Antibody recognition of a putative zinc ribbon protein

The target, a putative zinc ribbon domain-containing protein from the Parcubacteria group: MENQLCDSCSLPLTPDVVAPKNVTQWKLCKYCVKDETGEMWSREEILTGIRDHFFIADQGMAEDAAQRAAEEALKKMPAWKDAE

The starting antibody Fv: VH: QVQLVQSGAEVKKPGASVKVSCKASGYSFIDSGVSWVRQAPGQGIEWMGWIFPRFDLTNYAQKVQGRVTMTTDRSTSTAYMDLRSLRSDDTAVYYCARVITRKKDPEGSPKRKDVWGQGTTVTVSS VL: DVVMTQSPLSLPVTLGQPASISCRSSQSGPNESESMNVNWFQQRPGQSPRRLIYKDSNRDSGVPDRFSGSGSGTDFTLKISRVEAEDVGFYYCMQALHLPYTFGGGTKVEIK

The site combines a target loop around Cys9 to Pro12, hydrophobic helix residues including Ile50, Phe54, Phe55 and Ala73, and the stretch from Asp58 to Ala62. Antibody residues are marked HC (heavy chain) or LC (light chain) and numbered sequentially along each chain; unmarked residues are the target's. All structures and binding effects here are predicted by computation, and none has been measured. Each variant is compared with its parent, the best design up to that point.

HC Phe55Tyr + LC Ala96Lys ranks worse than the starting design. HC Phe55 lies among Cys9, Ile50, Phe54, Phe55 and Ala73. Tyrosine adds a hydrogen bond to the Cys9 backbone but leaves Phe54, and neighboring HC Arg54 loses its bonds to the target loop. LC Lys96 bonds to the Gln59 backbone, so the new bonds apparently fail to repay the losses.

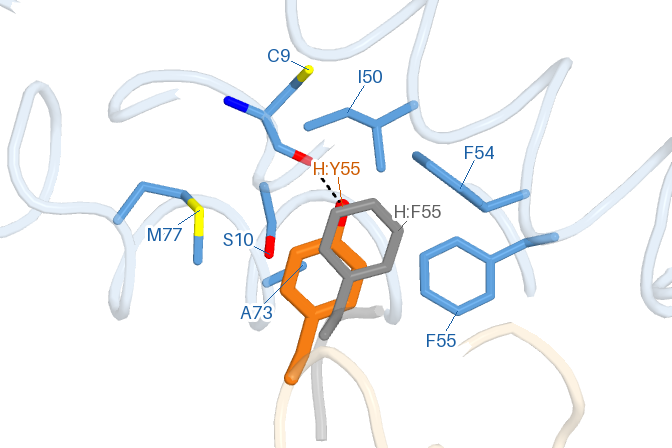
HC Phe55Tyr near Cys9, Ile50, Phe54 and Phe55, with the old side chain gray, the new one orange and target residues blue. Dashes in these pictures mark polar contacts in a single prediction; a bond that most other predictions lack is treated as absent in the text.

HC Phe55Tyr + HC Leu57Phe ranks far lower, and no reliable complex is predicted. HC Leu57 normally rests against Phe55, Ala69 and Glu72. Enlarging both CDR-H2 residues may crowd this helical surface.

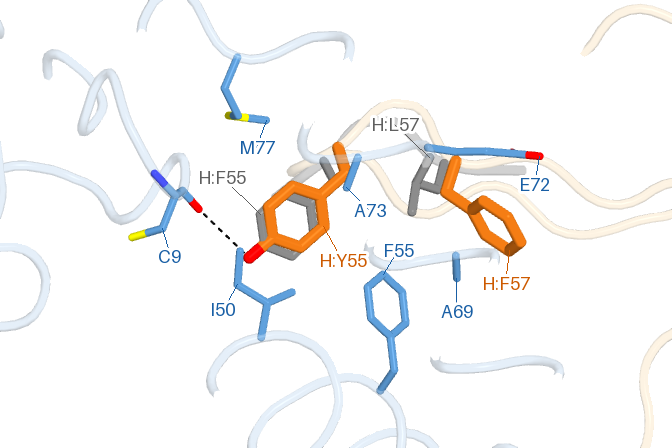
HC Phe55Tyr + HC Leu57Phe near Ile50, Phe55, Ala69 and Glu72.

HC Phe52Gly + LC Ala96Trp is predicted to be severely damaging, leaving the binding geometry uncertain. Glycine removes a ring that contacts Phe54, Phe55 and Gln59, while tryptophan adds bulk where alanine only grazes Gln59 and Gly60. Either could be responsible.

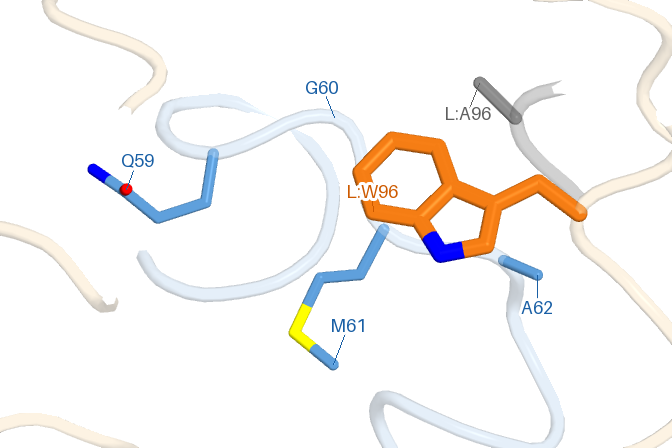
LC Ala96Trp beside Gln59, Gly60, Met61 and Ala62.

With HC Arg54Lys + LC Tyr101Val, computed binding goes down sharply and the antibody cannot be placed with confidence. HC Arg54 bonds to Cys9 and Ser10 and lies against Leu11 and Phe54. Lysine keeps the charge but lacks the flat guanidinium group. LC Tyr101 only skims Gln59 and Met61, though it might support the antibody's own loops.

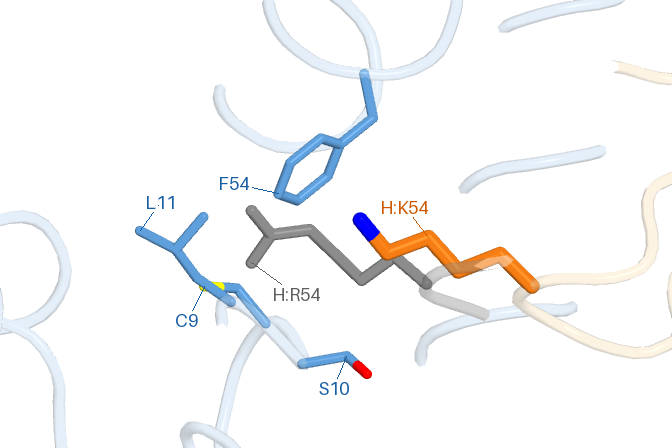
HC Arg54Lys near Cys9, Ser10, Leu11 and Phe54.

HC Asp31Gly makes the modelled interaction weaker. This CDR-H1 residue loses most of its contact with Phe54, and framework residue HC Arg74 loses a hydrogen bond to Ser10. A side chain here probably helps to cover the target or steady the antibody loop.

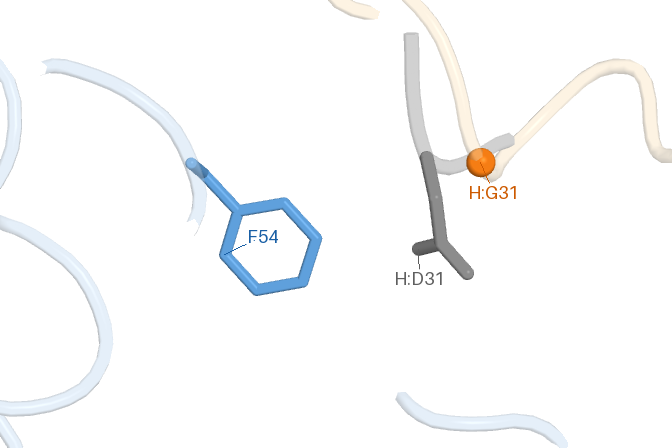
HC Asp31Gly beside Phe54.

HC Leu57Val ranks higher and becomes the parent. The shorter side chain gives up Phe55 and Ala69, keeps Glu72 and reaches Ala73. Meanwhile the backbones of HC Asp31 and HC Gly33 bond to Gln59, and HC Phe52 meets Met61. Although some other bonds disappear, this wider reseating may explain the gain.

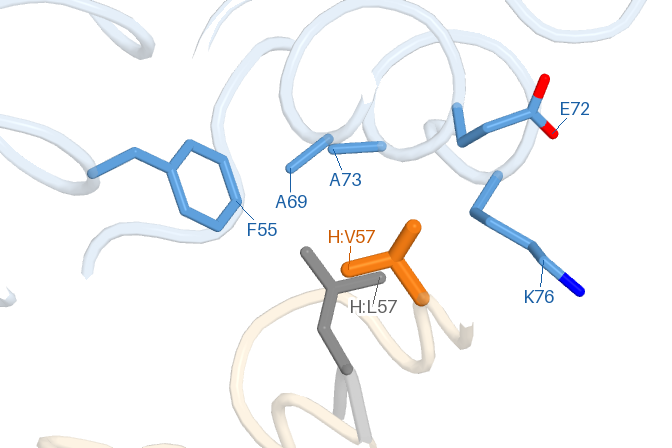
HC Leu57Val near Phe55, Ala69, Glu72 and Ala73.

Computed binding goes down with HC Ile30Trp + LC Leu97Ile. HC Ile30 sits against Pro12, whereas tryptophan only brushes Leu5 and Ser10, suggesting a poor fit to the target loop. Closer contact between LC Ile97 and Ala62 and a new salt bridge from HC Asp56 to Lys76 do not rescue the variant.

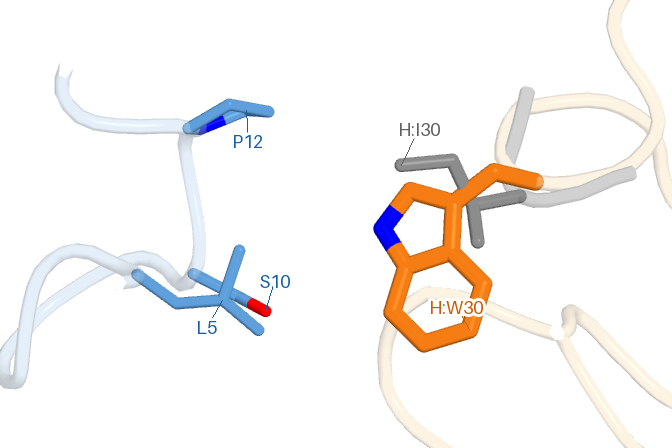
HC Ile30Trp near Leu5, Ser10 and Pro12.

HC Phe55Leu ranks far worse. Leucine keeps Phe54, Phe55, Ala73 and Met77 but no longer reaches Cys9, Ser10 or Ile50, and HC Arg54 loses its bond to Cys9. Hydrophobicity alone seems insufficient: the pocket appears to need a ring broad enough to span loop and helices.

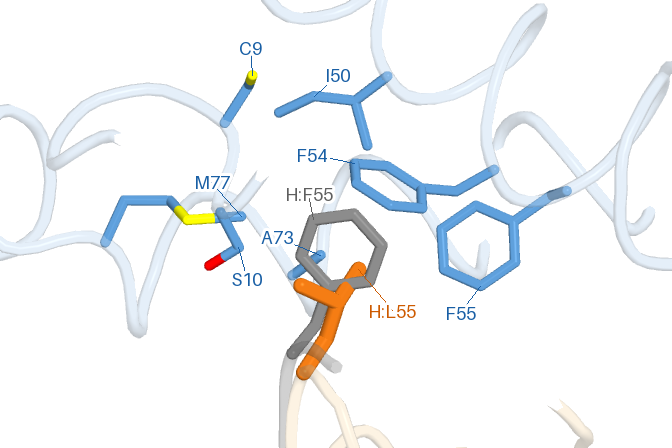
HC Phe55Leu among Cys9, Ser10, Ile50, Phe54, Phe55 and Met77.

HC Phe52Met is predicted to be tolerated, ranking level with the parent, which is retained. Methionine preserves the contacts with Phe54, Phe55 and Gln59, though not Met61. A flexible nonpolar chain can apparently stand in for this ring.

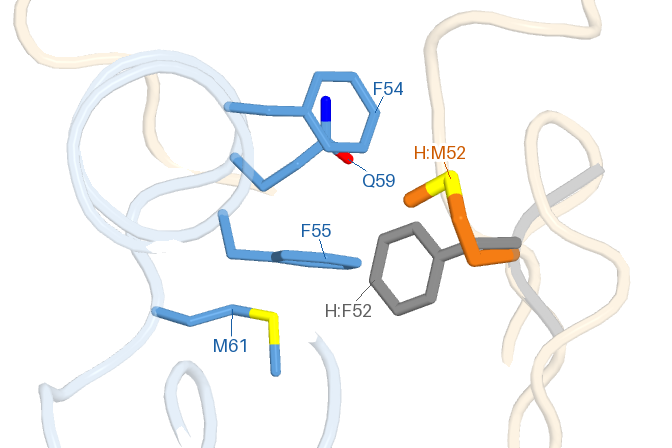
HC Phe52Met near Phe54, Phe55, Gln59 and Met61.

The modelled interaction gets weaker with HC Gly33Thr + LC Ala96Pro. Threonine keeps the backbone bond to Gln59, while proline loses a faint contact with Ala62. These small local changes explain little, but both mutations restrict the backbone, and contacts with Cys9, Pro12 and Met61 are lost elsewhere.

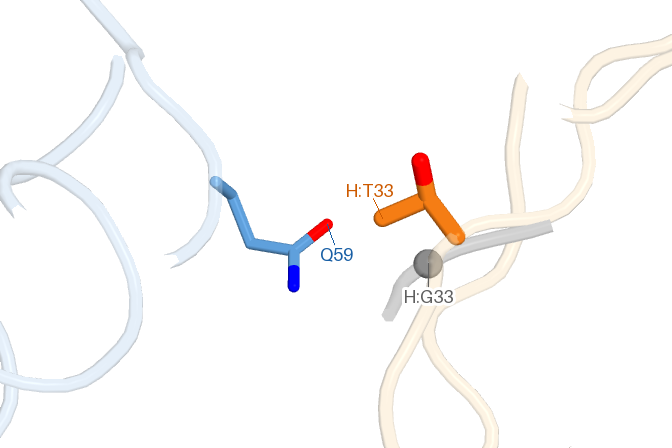
HC Gly33Thr beside Gln59.

HC Arg54Pro is predicted to be highly damaging. The backbone bond to Ser10 survives, but the bond to Cys9 and the contacts with Leu11 and Phe54 vanish. Proline lacks arginine's reach and hydrogen bond donors, and it may also distort CDR-H2.

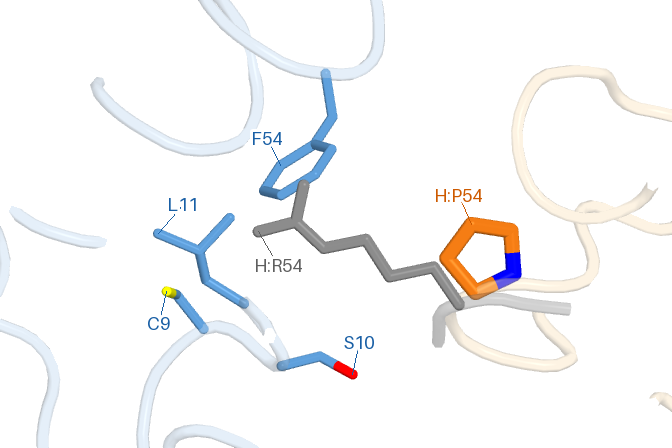
HC Arg54Pro near Cys9, Ser10, Leu11 and Phe54.

With HC Asp31Tyr + HC Phe55Trp, computed binding goes up, and both mutations are carried forward. Tyrosine adds contact with Pro12 while keeping the backbone bond to Gln59. Tryptophan spans the pocket from Ser10 to Ile50 and Met77 and hydrogen-bonds to the Cys9 backbone. Unlike the earlier tyrosine at HC position 55, it forms this bond while staying against Phe54. That is a plausible advantage, although the two mutations cannot be credited separately.

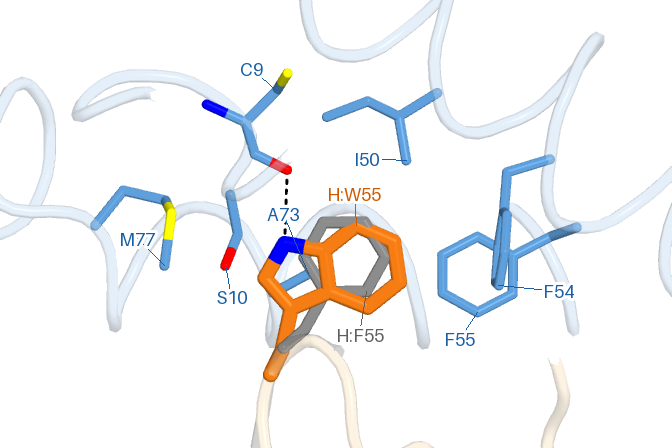
HC Phe55Trp among Cys9, Ser10, Ile50, Phe54, Phe55 and Met77.

HC Val57Leu + HC Val99Asn ranks better and becomes the parent. The restored leucine trades Ala73 and Lys76 for Phe55 and Ala69, keeping Glu72. In CDR-H3, asparagine only grazes Gln59, as valine did. The preferred size at HC position 57 may have changed with tryptophan nearby, or asparagine may supply the gain; the contacts do not settle which.

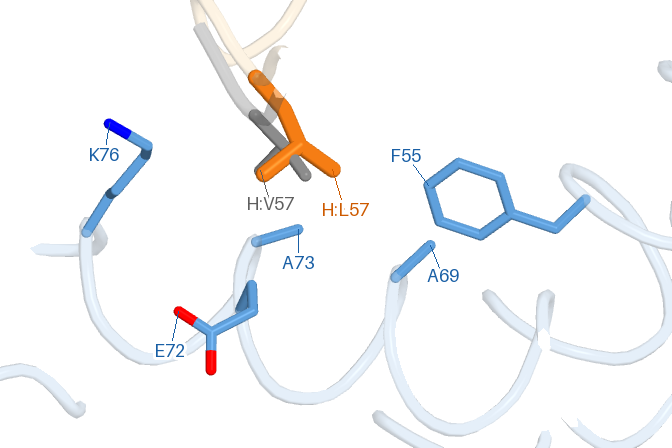
HC Val57Leu near Phe55, Ala69, Glu72, Ala73 and Lys76.

LC Ala96Ser + LC His98Gln leaves computed binding essentially unchanged and is not kept. In CDR-L3, serine remains at the fringe of Ala62, and neither histidine nor glutamine engages the target consistently, so there is probably little to gain or lose.

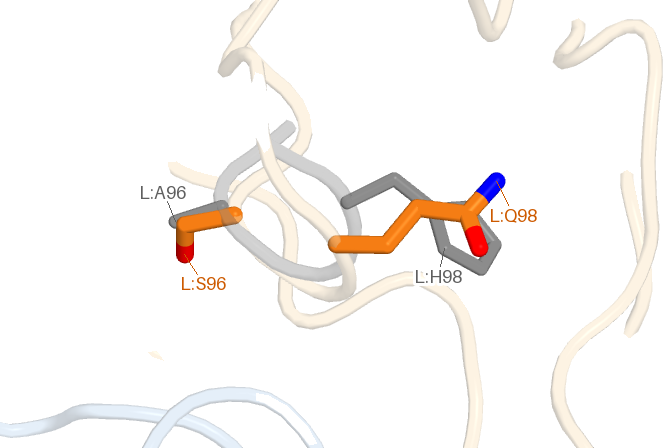
LC Ala96Ser + LC His98Gln, with no target residue close enough to be drawn.

HC Ser32Asp + LC Asn37Leu ranks about the same, so the parent stays. Aspartate turns a glancing contact with Gln59 into a hydrogen bond, while leucine exchanges a bond to the Gly60 backbone for contact with Ala62. HC Asn99 and HC Thr101 gain bonds to Gln59, but others to Ala57, Asp58 and Gln59 are lost. The polar network seems to rearrange without net benefit.

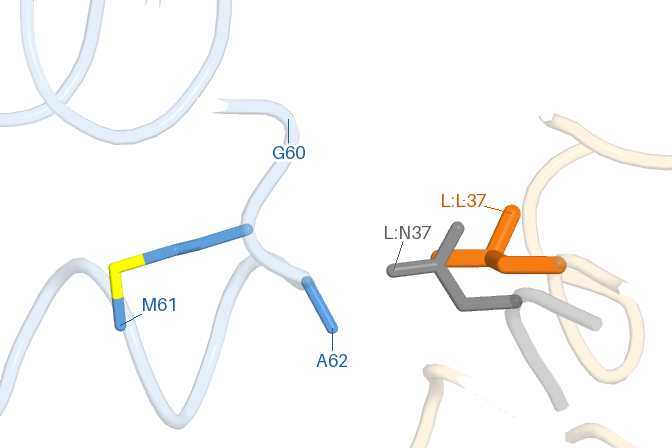
LC Asn37Leu near Gly60, Met61 and Ala62.

LC Asn37Tyr is predicted to be tolerated, with no gain to carry forward. Like leucine, tyrosine replaces the Gly60 bond with contact at Ala62. LC Glu34 also loses a bond to the Glu63 backbone, perhaps offset by separating their negative charges.

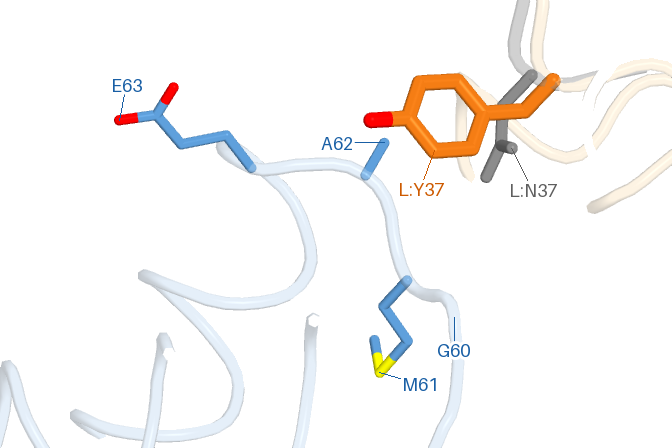
LC Asn37Tyr near Gly60, Met61, Ala62 and Glu63.

The modelled interaction holds steady with LC Asn31Leu, and the parent is retained. Neither side chain makes lasting contact with the target from this CDR-L1 position, so the added hydrophobic surface presumably has nothing to bury against.

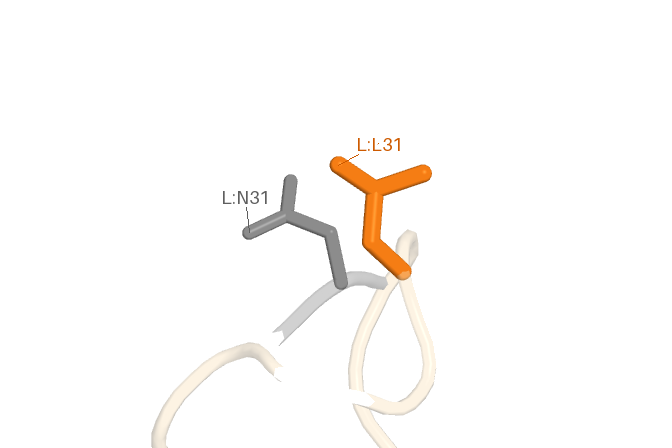
LC Asn31Leu, with no target residue within drawing distance.

HC Tyr31Phe + HC Ser32Ala ranks alongside the parent and does not replace it. Phenylalanine keeps the Leu11 contact and the backbone bond to Gln59 and also meets Pro12, while alanine remains at the edge of Gln59. Both hydroxyl groups appear dispensable.

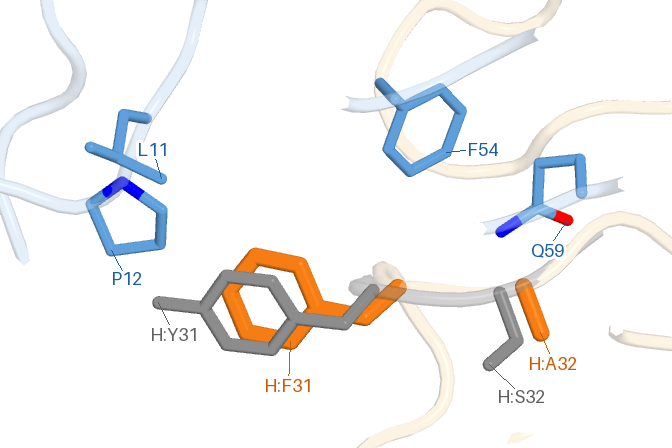
HC Tyr31Phe + HC Ser32Ala near Leu11, Pro12, Phe54 and Gln59.

The best design overall carries HC Asp31Tyr + HC Phe55Trp + HC Val99Asn, with leucine back at HC position 57. It ranks far higher than the start, and its interface is predicted with confidence.

Its sequence: VH: QVQLVQSGAEVKKPGASVKVSCKASGYSFIYSGVSWVRQAPGQGIEWMGWIFPRWDLTNYAQKVQGRVTMTTDRSTSTAYMDLRSLRSDDTAVYYCARNITRKKDPEGSPKRKDVWGQGTTVTVSS VL: DVVMTQSPLSLPVTLGQPASISCRSSQSGPNESESMNVNWFQQRPGQSPRRLIYKDSNRDSGVPDRFSGSGSGTDFTLKISRVEAEDVGFYYCMQALHLPYTFGGGTKVEIK

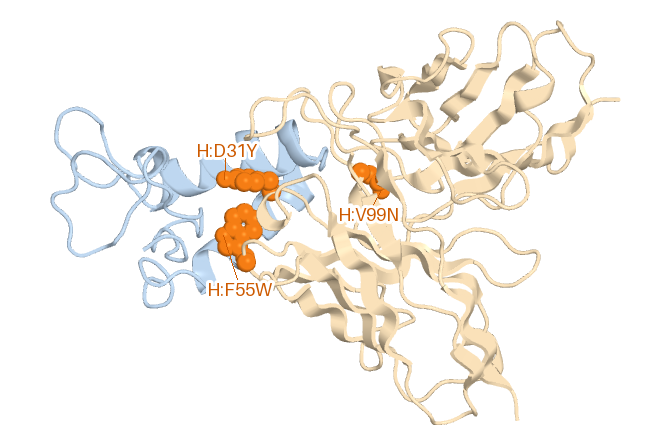
The final complex, with the target pale blue, the antibody pale orange and side chains that differ from the start as orange spheres.

The predictions favor an interface centered on CDR-H2. HC position 55 wants a broad aromatic side chain between the Cys9 loop and the helices, with tryptophan in the best design. Beside it they favor arginine at HC 54, a sizeable nonpolar residue such as phenylalanine or methionine at HC 52, and leucine or valine at HC 57, depending on context. In CDR-H1, the favored arrangement has isoleucine at HC 30 against Pro12, an aromatic ring at HC 31 against Leu11, and glycine at HC 33 bonding to Gln59. HC Thr101 and HC Arg102 complete the modelled interface around Asp58, although neither was varied.

The models argue against shrinking HC 31 to glycine or HC 55 to leucine, and against proline at HC 54. Tyrosine at HC 55, lysine at HC 54, glycine at HC 52, tryptophan at HC 30 and threonine at HC 33 are also suspect, but appear only alongside other mutations. The light chain periphery accepts several changes without predicted gain, and extra hydrogen bonds offer little when they displace existing contacts.